# Variants of a nanobody against UPF0235 protein DCL60_01710

The target is UPF0235 protein DCL60_01710 from an Armatimonadota bacterium.

Target sequence: MVVSGMSDSVKLKVRVNPRSSVNRVTGWQGGTLSVKLTAPPVEGAANKACIEFLAKVLGVKKSQLVLLSGTTSREKIFQVDGLSHEELRRRINSAC

Starting nanobody, numbered sequentially from its first residue: QVQLVESGGGLVQAGGSLRLSCAASGNVFKDKLVGWYRQTPGSQRELVATIFDSNANYAGNTNYVDSVKGRFTISGDNAKNTVYLQMSSLKPEDTAVYYCNLGSVVPPNDDYYDYWGQGTQVTVSS

Predicted starting complex, target first:
């Protein structure tokens, strides 16, 4: 039985800057990860592009990312399955 | 330490309604992401709905999975330290244990938390 409350998923807050020349992690700004995306600021396109980019950066499948908040906002919160918060932090810092 | 207590579950006929409550042991929901999840035996818990800042205006800070959109409404009342899930047009496939979650976002610092309630059973008969 899986114990409720285990650290097998983590929440990541992201601020998206769309219409950029490149997809890139630009760094942490407080508790928020700043990213640039080339996708236009259209809700579906920006969300899809963010999931695809984060999956690549984190080395996880797109199915391991769930948008929890910010469907129409540049500030989004994702659930990331299959990583501890330390491993998530480590993988993001490697991409900066 | 935060304690979360879900309530309001029960047996209901298809097409019916229930309102779930998630009461906290303190003023812990302001500026936090609160989620409702559900789980059937043998499956992983699945997301149902989220609210960021439980007094937020309804259009900006809620999110729903497609299977419940238009039928379920998440809301909050910080004065009562409570988040609600109003469920309507219930279907047999909504039968599950419903859990409330409050978890930290990576990182404000090294303090990690992930609080879950005990769950409340919802059973929708056909």

The structures here are predicted, and the verdicts on binding are computed from them; nothing was measured.

## Variant 1: N101Y, G103Y, Y112N and D114T

Carrying N101Y, G103Y, Y112N and D114T, all in CDR3, the binder is predicted to be impaired in binding relative to the baseline. In the baseline, binder Asn101 hydrogen-bonds to target Lys11, Tyr112 lies against His85, and Gly103 and Asp114 make only marginal contact. Tyr101 keeps the Lys11 bond and adds packing, while Tyr103 gains contact with Lys11 and Ile77. Asn112 gives up His85 for a side-chain hydrogen bond to the backbone of Gly31, and Thr114 touches nothing steadily. The whole pose moves, costing binder Asn63 its bonds to Thr71 and the Leu67 backbone. A plausible reading is that the new aromatic contacts do not repay those losses, but the four mutations cannot be separated. The baseline stays as it was.

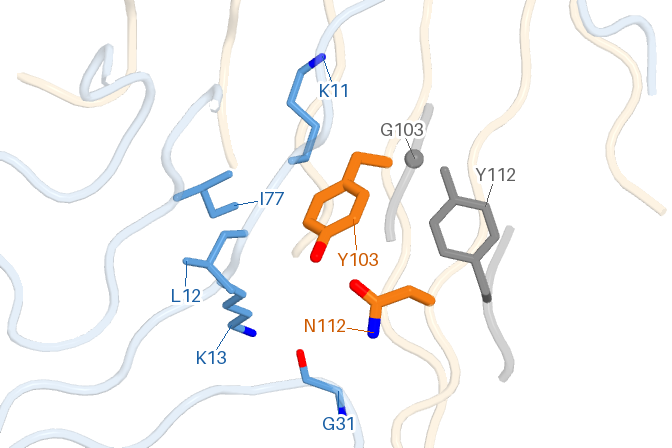
Close-up of Y112N and G103Y, with the old binder laid onto the new pose: old side chains gray, new ones orange, and target residues Lys11, Leu12, Lys13, Gly31 and Ile77 blue. The close-ups each come from a single predicted structure, whose polar contacts are dashed; some don't hold up in repeat predictions, and the text doesn't count them.

## Variant 2: P107D

Entry — P107D, binder against the target: a predicted improvement on the baseline. Position 107 is in CDR3, where the proline barely reaches target Arg89. Asp107 instead makes a side-chain hydrogen bond to the backbone of Gly31 and rests against that residue. Its neighbors Val106 and Pro108 both gain contact with Trp28. There is a price: Asn109 loses its backbone hydrogen bond to Arg89, and Asp110 loses its salt bridge with the same residue, though it also moves away from the like charge of Glu86. The likely reason for the gain is that aspartate offers a polar side chain where proline has none. As the only mutation, P107D accounts for the change, and it joins the baseline.

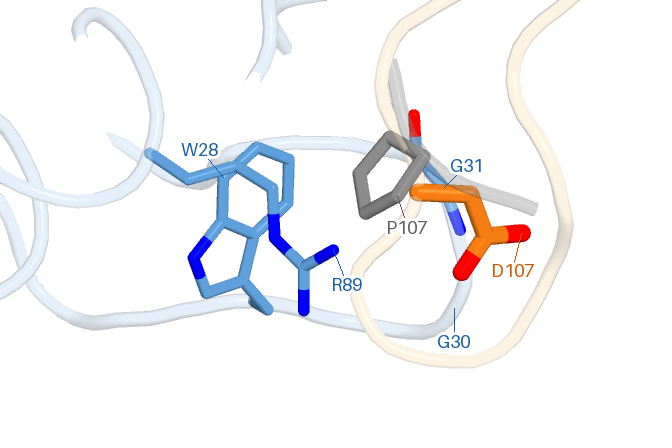
Close-up of P107D, with target residues Trp28, Gly30, Gly31 and Arg89.

## Variant 3: F52W and G103S

Think of F52W and G103S together as a predicted upgrade to binding. Position 52 is in CDR2, where the phenylalanine lies against target Ile77. Trp52 keeps that contact and extends to Lys13. In CDR3, Gly103 only grazes Lys11, whereas Ser103 packs against it. Elsewhere, Leu33 lets go of Lys11 and Asn63 loses its bond to the Leu67 backbone. Tryptophan's larger aromatic surface probably helps, being able to cover both Ile77 and the long side chain of Lys13, but the pair was tested together and neither mutation can claim the gain. Both enter the baseline.

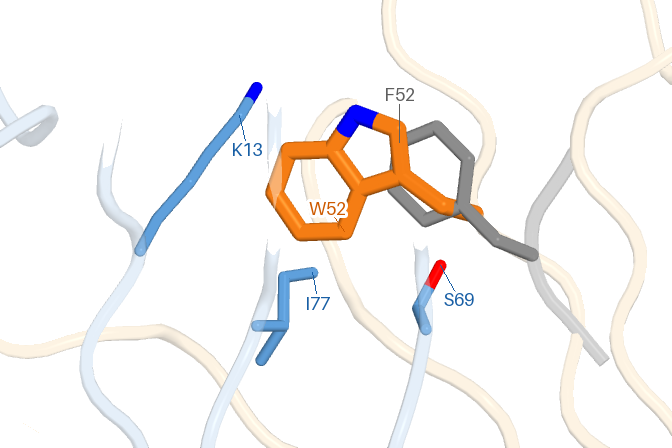
Close-up of F52W, with target residues Lys13, Ser69 and Ile77.

## Variant 4: Y112F and Y115D

With Y112F and Y115D in place, the target is predicted to be engaged far worse than by the baseline. In the current baseline, CDR3 residue Tyr112 packs against target Val10 and His85, and its side chain hydrogen-bonds to the backbone of Lys11. Phe112 keeps the packing but not the bond, as expected when the hydroxyl is removed. Position 115, also in CDR3, has no steady contact before or after. Asp107 also loses its bond to the Gly31 backbone. The missing hydroxyl is a reasonable suspect, but this pair alone cannot clear Y115D. Neither mutation is kept.

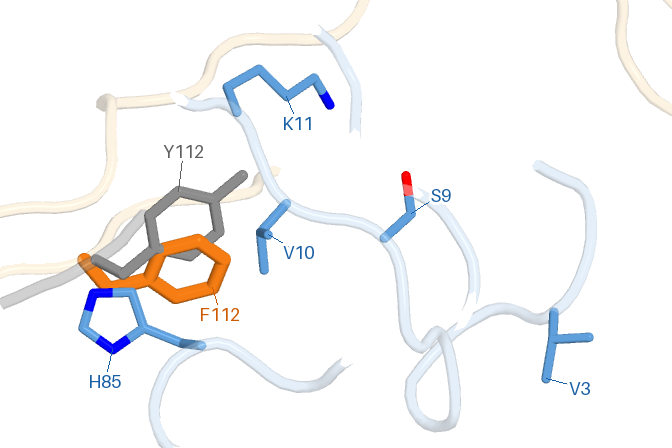
Close-up of Y112F, with target residues Val3, Ser9, Val10, Lys11 and His85.

## Variant 5: V106P

V106P in the binder, when compared with the baseline, produces much looser predicted binding. Val106 is a central CDR3 contact: it packs against target Val10, Trp28, His85, Leu88 and Arg89, and pairs backbone to backbone with Lys11. Pro106 retains only His85. Around it, Asp107 loses Gly31 altogether and Pro108 loses Trp28, while Asn63 regains a bond to the Leu67 backbone. Proline's ring restricts the backbone and limits its hydrogen bonding, which probably explains the lost pairing. With a single mutation, the loss belongs to V106P, and the baseline keeps its valine.

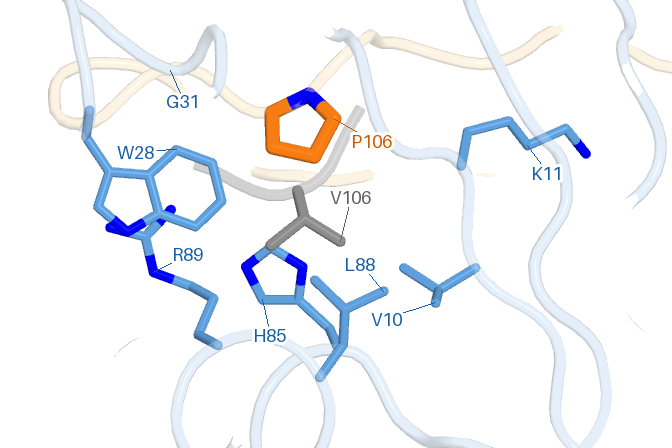
Close-up of V106P, with target residues Val10, Lys11, Trp28, Gly31, His85, Leu88 and Arg89.

## Variant 6: Y112F

Effect on predicted affinity, Y112F: strongly detrimental. Here the CDR3 mutation stands alone. Phe112 still packs against target Val10 and His85 but no longer hydrogen-bonds to the Lys11 backbone. Two other links to Lys11 also disappear, the hydrogen bond from Asn101 and the salt bridge from Asp114, though Leu33 gains contact with that lysine. The inference is that the tyrosine hydroxyl matters in this setting, where removing it leaves the packing intact. The isolated result also shows that Y112F is predicted to be harmful without any help from Y115D. The baseline is unchanged.

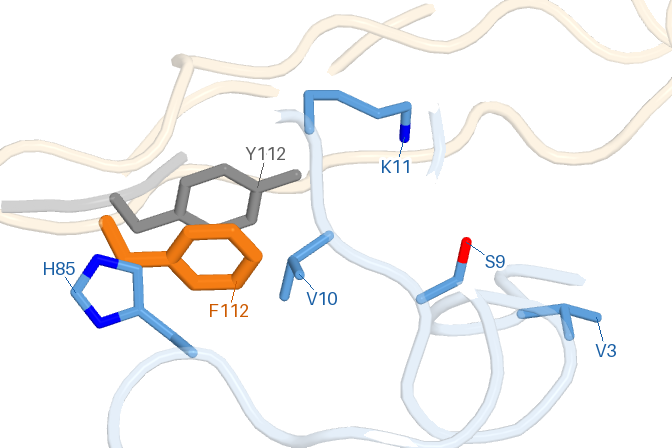
Close-up of Y112F, with target residues Val3, Ser9, Val10, Lys11 and His85.

## Variant 7: N101Q, S103Q, V106T and D114S

Carrying N101Q, S103Q, V106T and D114S, the binder is predicted to be far more weakly bound than the baseline. All four positions are in CDR3. Before the change, Asn101 hydrogen-bonds to target Lys11, Ser103 packs against it, Asp114 forms a salt bridge with it, and Val106 fills its broad, mostly hydrophobic site. Afterward, the model does not place the new side chains reliably enough for their contacts to be read. Threonine is more polar than valine, which may suit position 106 poorly, but no single mutation can be blamed. None is kept.

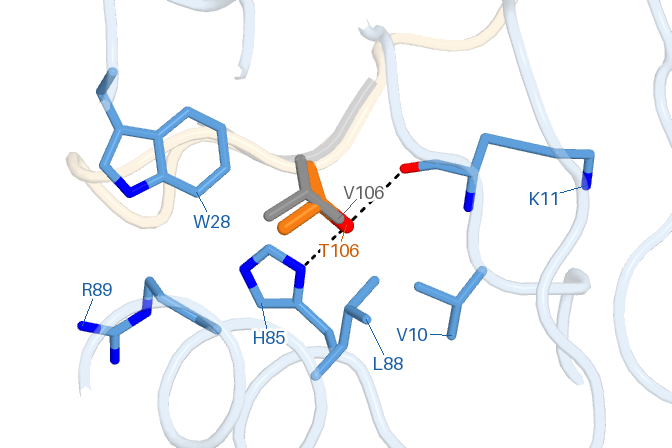
Close-up of V106T, with target residues Val10, Lys11, Trp28, His85, Leu88 and Arg89.

## Variant 8: V106L, D110R, Y112P and D114S

Entry — V106L, D110R, Y112P and D114S, binder against the target: a predicted improvement on the baseline. Within CDR3, Leu106 keeps every contact of Val106, including the backbone pairing with target Lys11, and adds Leu12. Arg110 hydrogen-bonds to Arg89 through its backbone, where Asp110 had no steady contact. Pro112 keeps His85 but loses Val10 and the Lys11 backbone bond, and Ser114 gives up the salt bridge with Lys11. The pose shifts: Asp111 now packs against and hydrogen-bonds to His85, while Asn101 loses Lys11 and Asp107 loses Gly31. Leucine's larger hydrophobic side chain may contribute, but the four mutations share the credit. All enter the baseline.

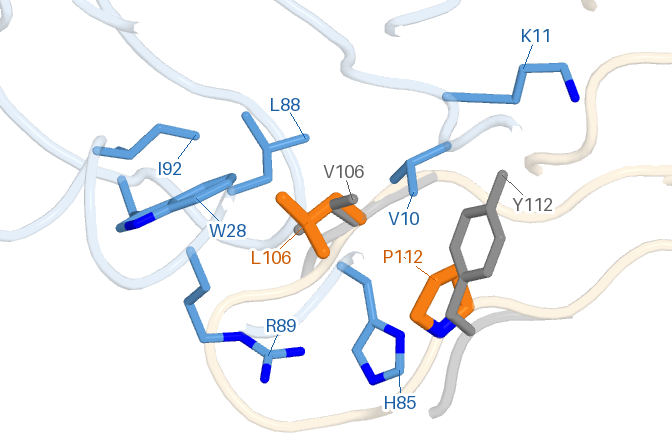
Close-up of V106L and Y112P, with target residues Val10, Lys11, Trp28, His85, Leu88, Arg89 and Ile92.

## Variant 9: S103T, L106Y, D111E and Y115F

Think of S103T, L106Y, D111E and Y115F, all in CDR3, as a large predicted downgrade to binding. Thr103 packs against target Lys11 just as Ser103 does, and position 115 remains without steady contact. Tyr106 gains a hydrogen bond to Arg89 but loses Leu12 and Leu88. Glu111 loses both the packing and the hydrogen bond that Asp111 makes with His85, and the backbone bonds from Asp107 and Arg110 to Arg89 vanish. Tyrosine's polar hydroxyl may be a poor exchange for leucine's purely hydrophobic side chain, though the set does not isolate it. The baseline stands.

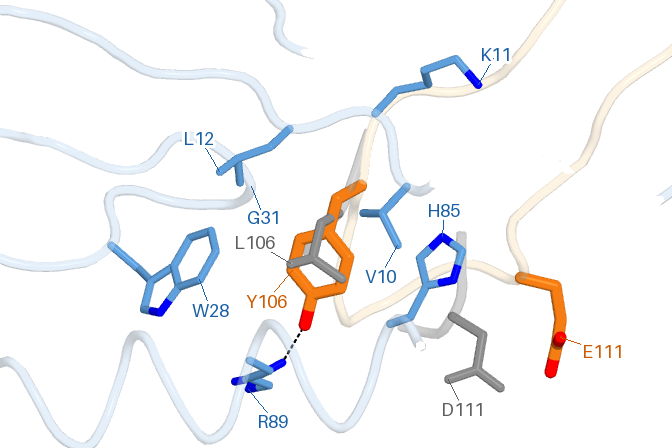
Close-up of L106Y and D111E, with target residues Val10, Lys11, Leu12, Trp28, Gly31, His85 and Arg89.

## Variant 10: S104D and L106I

With S104D and L106I in place, the target is predicted to be engaged far worse than by the baseline. Both positions are in CDR3. Residue 104 only grazes target Lys11, as serine or as aspartate. Ile106 keeps most of leucine's contacts and the backbone pairing with Lys11, but loses Trp28. Pro108 also loses its backbone bond to Arg89. Against this, Leu33 gains Lys11, Asn63 gains the Leu67 backbone, and Asp111 forms a salt bridge with Arg89. Such modest contact changes do not explain so large a drop, and the two mutations remain unseparated. Neither is kept.

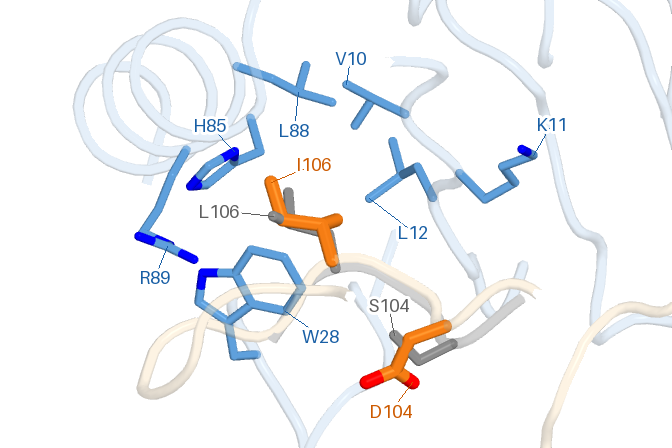
Close-up of L106I and S104D, with target residues Val10, Lys11, Leu12, Trp28, His85, Leu88 and Arg89.

## Variant 11: S54A and V105F

S54A and V105F in the binder, when compared with the baseline, produce much looser predicted binding. Ser54, in CDR2, has no steady contact, and neither does Ala54. Val105, in CDR3, packs against target Lys11, Lys13 and Ile77; Phe105 only grazes Lys11. The pose shifts, and CDR2 loosens too: Thr50 loses its packing on Leu68 and Trp52 its contact with Lys13. Asn63 loses its bond to Thr71. Phenylalanine may simply be too bulky for the space valine fills, although S54A was present as well. The baseline is retained.

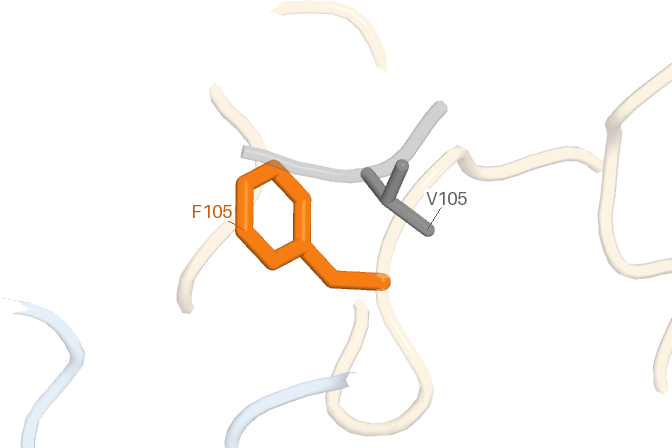
Close-up of V105F, with the old binder laid onto the new pose; no target residue is close enough to be drawn.

## Variant 12: L33I, V105A, L106F and S114D

Effect on predicted affinity, L33I, V105A, L106F and S114D: strongly detrimental. In CDR1, Ile33 exchanges target Leu68 and Ile77 for Lys11. In CDR3, Ala105 keeps only Lys13 of valine's three contacts, Phe106 loses Leu12, and position 114 stays without steady contact. The pose shifts, and the backbone bonds from Asp107 and Arg110 to Arg89 are lost, as is the Asp111 bond to His85. Alanine's smaller side chain probably accounts for the thinner contact at 105, but the overall drop belongs to the group. Nothing is carried forward.

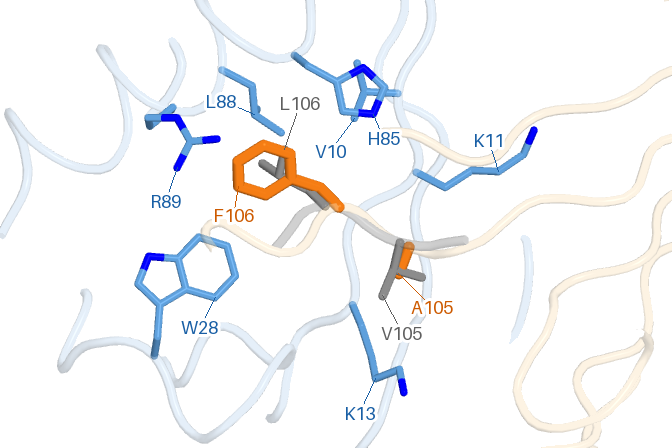
Close-up of L106F and V105A, with target residues Val10, Lys11, Lys13, Trp28, His85, Leu88 and Arg89.

## Variant 13: P112S and Y115F

Carrying P112S and Y115F, the binder is predicted to be about unchanged in binding relative to the baseline. In CDR3, Pro112 packs against target His85. Ser112 replaces that with a side-chain hydrogen bond to the Lys11 backbone and a backbone hydrogen bond to His85, while Phe115 finds Val2. Asp111 trades its His85 bond for a salt bridge with Arg89, Thr50 loses its packing on Leu68, and Leu106 loses Leu12. Gains and losses appear to offset each other. The baseline keeps Pro112 and Tyr115.

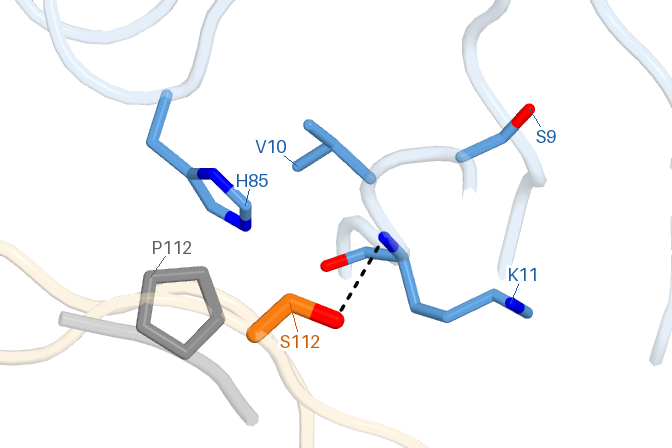
Close-up of P112S, with target residues Ser9, Val10, Lys11 and His85.

## Variant 14: K30S, W52F, A56S and L106V

Entry — K30S, W52F, A56S and L106V, binder against the target: a predicted regression from the baseline. Positions 30 in CDR1 and 56 in CDR2 have no steady contact before or after. Phe52, in CDR2, still packs against target Lys13 and Ile77. Val106, in CDR3, loses Leu12 and His85. Asp111 gains a salt bridge with Arg89, but Pro108 loses its backbone bond there. The smaller side chains at 52 and 106 may cover less of the target, though the test does not apportion the loss. The baseline remains.

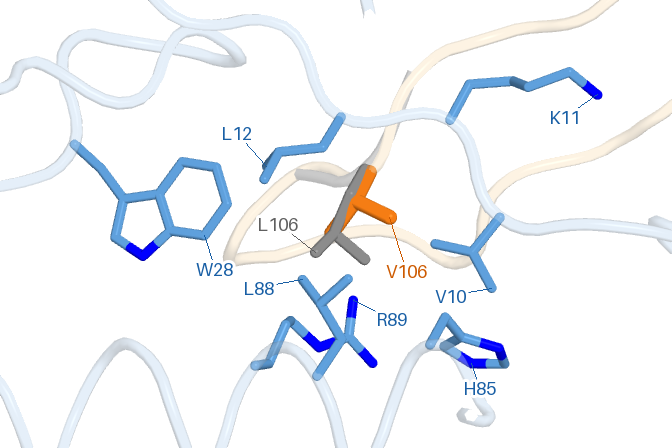
Close-up of L106V, with target residues Val10, Lys11, Leu12, Trp28, His85, Leu88 and Arg89.

## Variant 15: L33F

Think of L33F as a large predicted downgrade to binding. Leu33, in CDR1, packs against target Leu68 and Ile77. Phe33 keeps both and adds Lys11, so the contacts alone do not explain the result. Phenylalanine's extra bulk may fit poorly here, but that is only an inference. The mutation stands alone, so the loss is its own, and leucine stays.

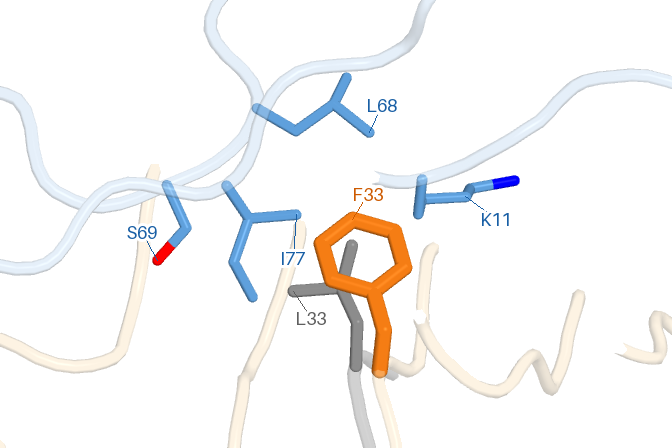
Close-up of L33F, with target residues Lys11, Leu68, Ser69 and Ile77.

## Variant 16: V105E and P108Y

With V105E and P108Y in place, the target is predicted to be engaged far worse than by the baseline. Both positions are in CDR3. Glu105 touches the same target residues as Val105: Lys11, Lys13 and Ile77. Tyr108 likewise keeps proline's packing on Trp28 and its backbone bond to Arg89. Tyr37 gains Gln79 and Asn63 the Leu67 backbone, while Trp52 loses Lys13. These contacts do not account for the size of the drop. A charged side chain beside Ile77 may be unfavorable, but P108Y could also contribute. Neither is kept.

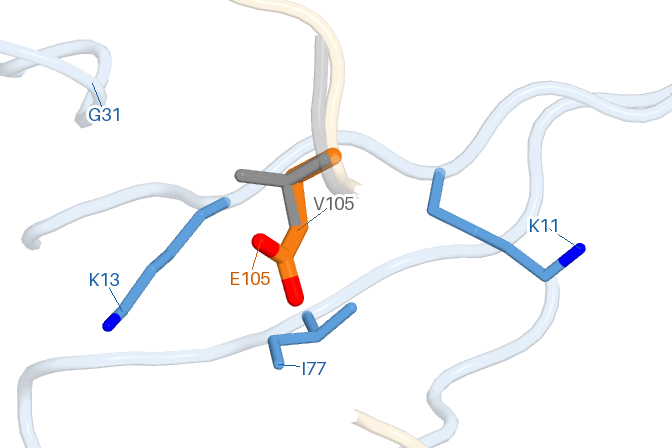
Close-up of V105E, with target residues Lys11, Lys13, Gly31 and Ile77.

## Variant 17: W52E, L106V, S114Y and Y115A

W52E, L106V, S114Y and Y115A in the binder, when compared with the baseline, produce much looser predicted binding. In CDR2, Glu52 forms a salt bridge with target Lys13, hydrogen-bonds to Ser69 and still touches Ile77. In CDR3, Val106 loses Leu12 and Arg89, Tyr114 only grazes Ser7, and position 115 makes no steady contact. Asp111 loses its His85 bond. The new polar contacts at 52 evidently do not rescue the set, perhaps because tryptophan's broad aromatic surface is gone. The baseline is unchanged.

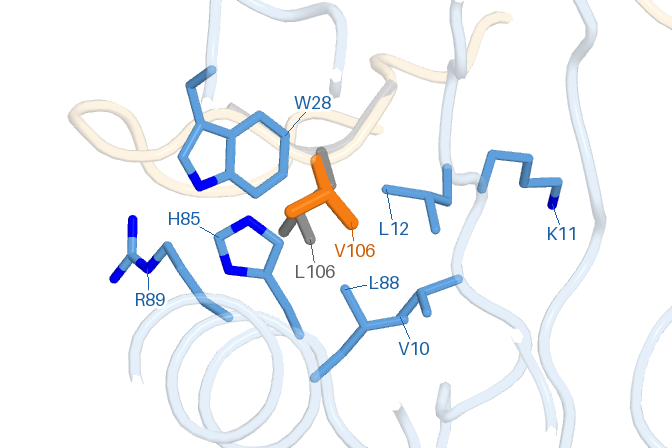
Close-up of L106V, with target residues Val10, Lys11, Leu12, Trp28, His85, Leu88 and Arg89.

## The overall best

The best design is the baseline set by variant 8. It carries P107D, F52W, G103S, V106L, D110R, Y112P and D114S, and is predicted to bind far better than the starting nanobody.

Final nanobody: QVQLVESGGGLVQAGGSLRLSCAASGNVFKDKLVGWYRQTPGSQRELVATIWDSNANYAGNTNYVDSVKGRFTISGDNAKNTVYLQMSSLKPEDTAVYYCNLSSVLDPNRDPYSYWGQGTQVTVSS

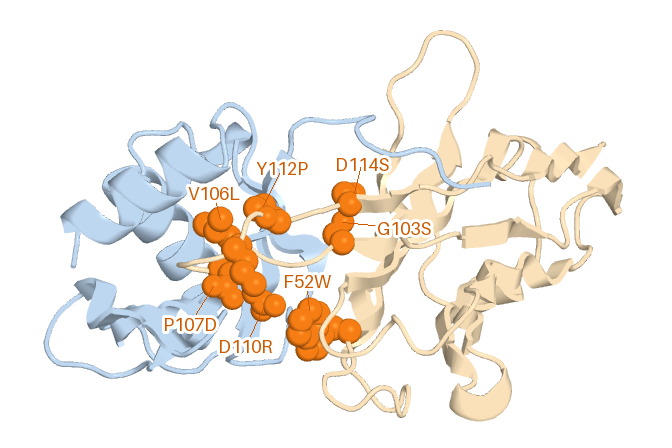
The whole final complex, with the target pale blue, the binder pale orange, and the side chains that differ from the start shown as orange spheres.

## What this target wants from a binder

The predictions favor a hydrophobic CDR3 centered on position 106, facing Val10, Leu12, Trp28, His85 and Leu88 of the target. Leucine serves best there among the designs tried. Proline is predicted to be harmful by itself, at least in place of valine; threonine, tyrosine, isoleucine and phenylalanine appear only in losing combinations, as does a return to valine.

Beside it, position 105 favors valine against Lys11, Lys13 and Ile77. Phenylalanine, alanine and glutamate all accompany large losses, though never alone. Position 33 favors leucine, and phenylalanine there is costly by itself despite keeping its contacts. At 52, tryptophan is the best choice so far, with the evidence again coming from combinations.

Polar groups help in particular places. Aspartate at 107 is a clear predicted gain over proline, and aspartate at 111 can reach His85 or Arg89. Position 112 depends on its surroundings: losing tyrosine's hydroxyl is costly in the earlier baseline, yet proline works within the later one, and serine, tested with Y115F, does about as well. The advice the predictions favor is to protect the hydrophobic core of the interface first, and not to assume that an added salt bridge or a preserved contact will preserve predicted binding.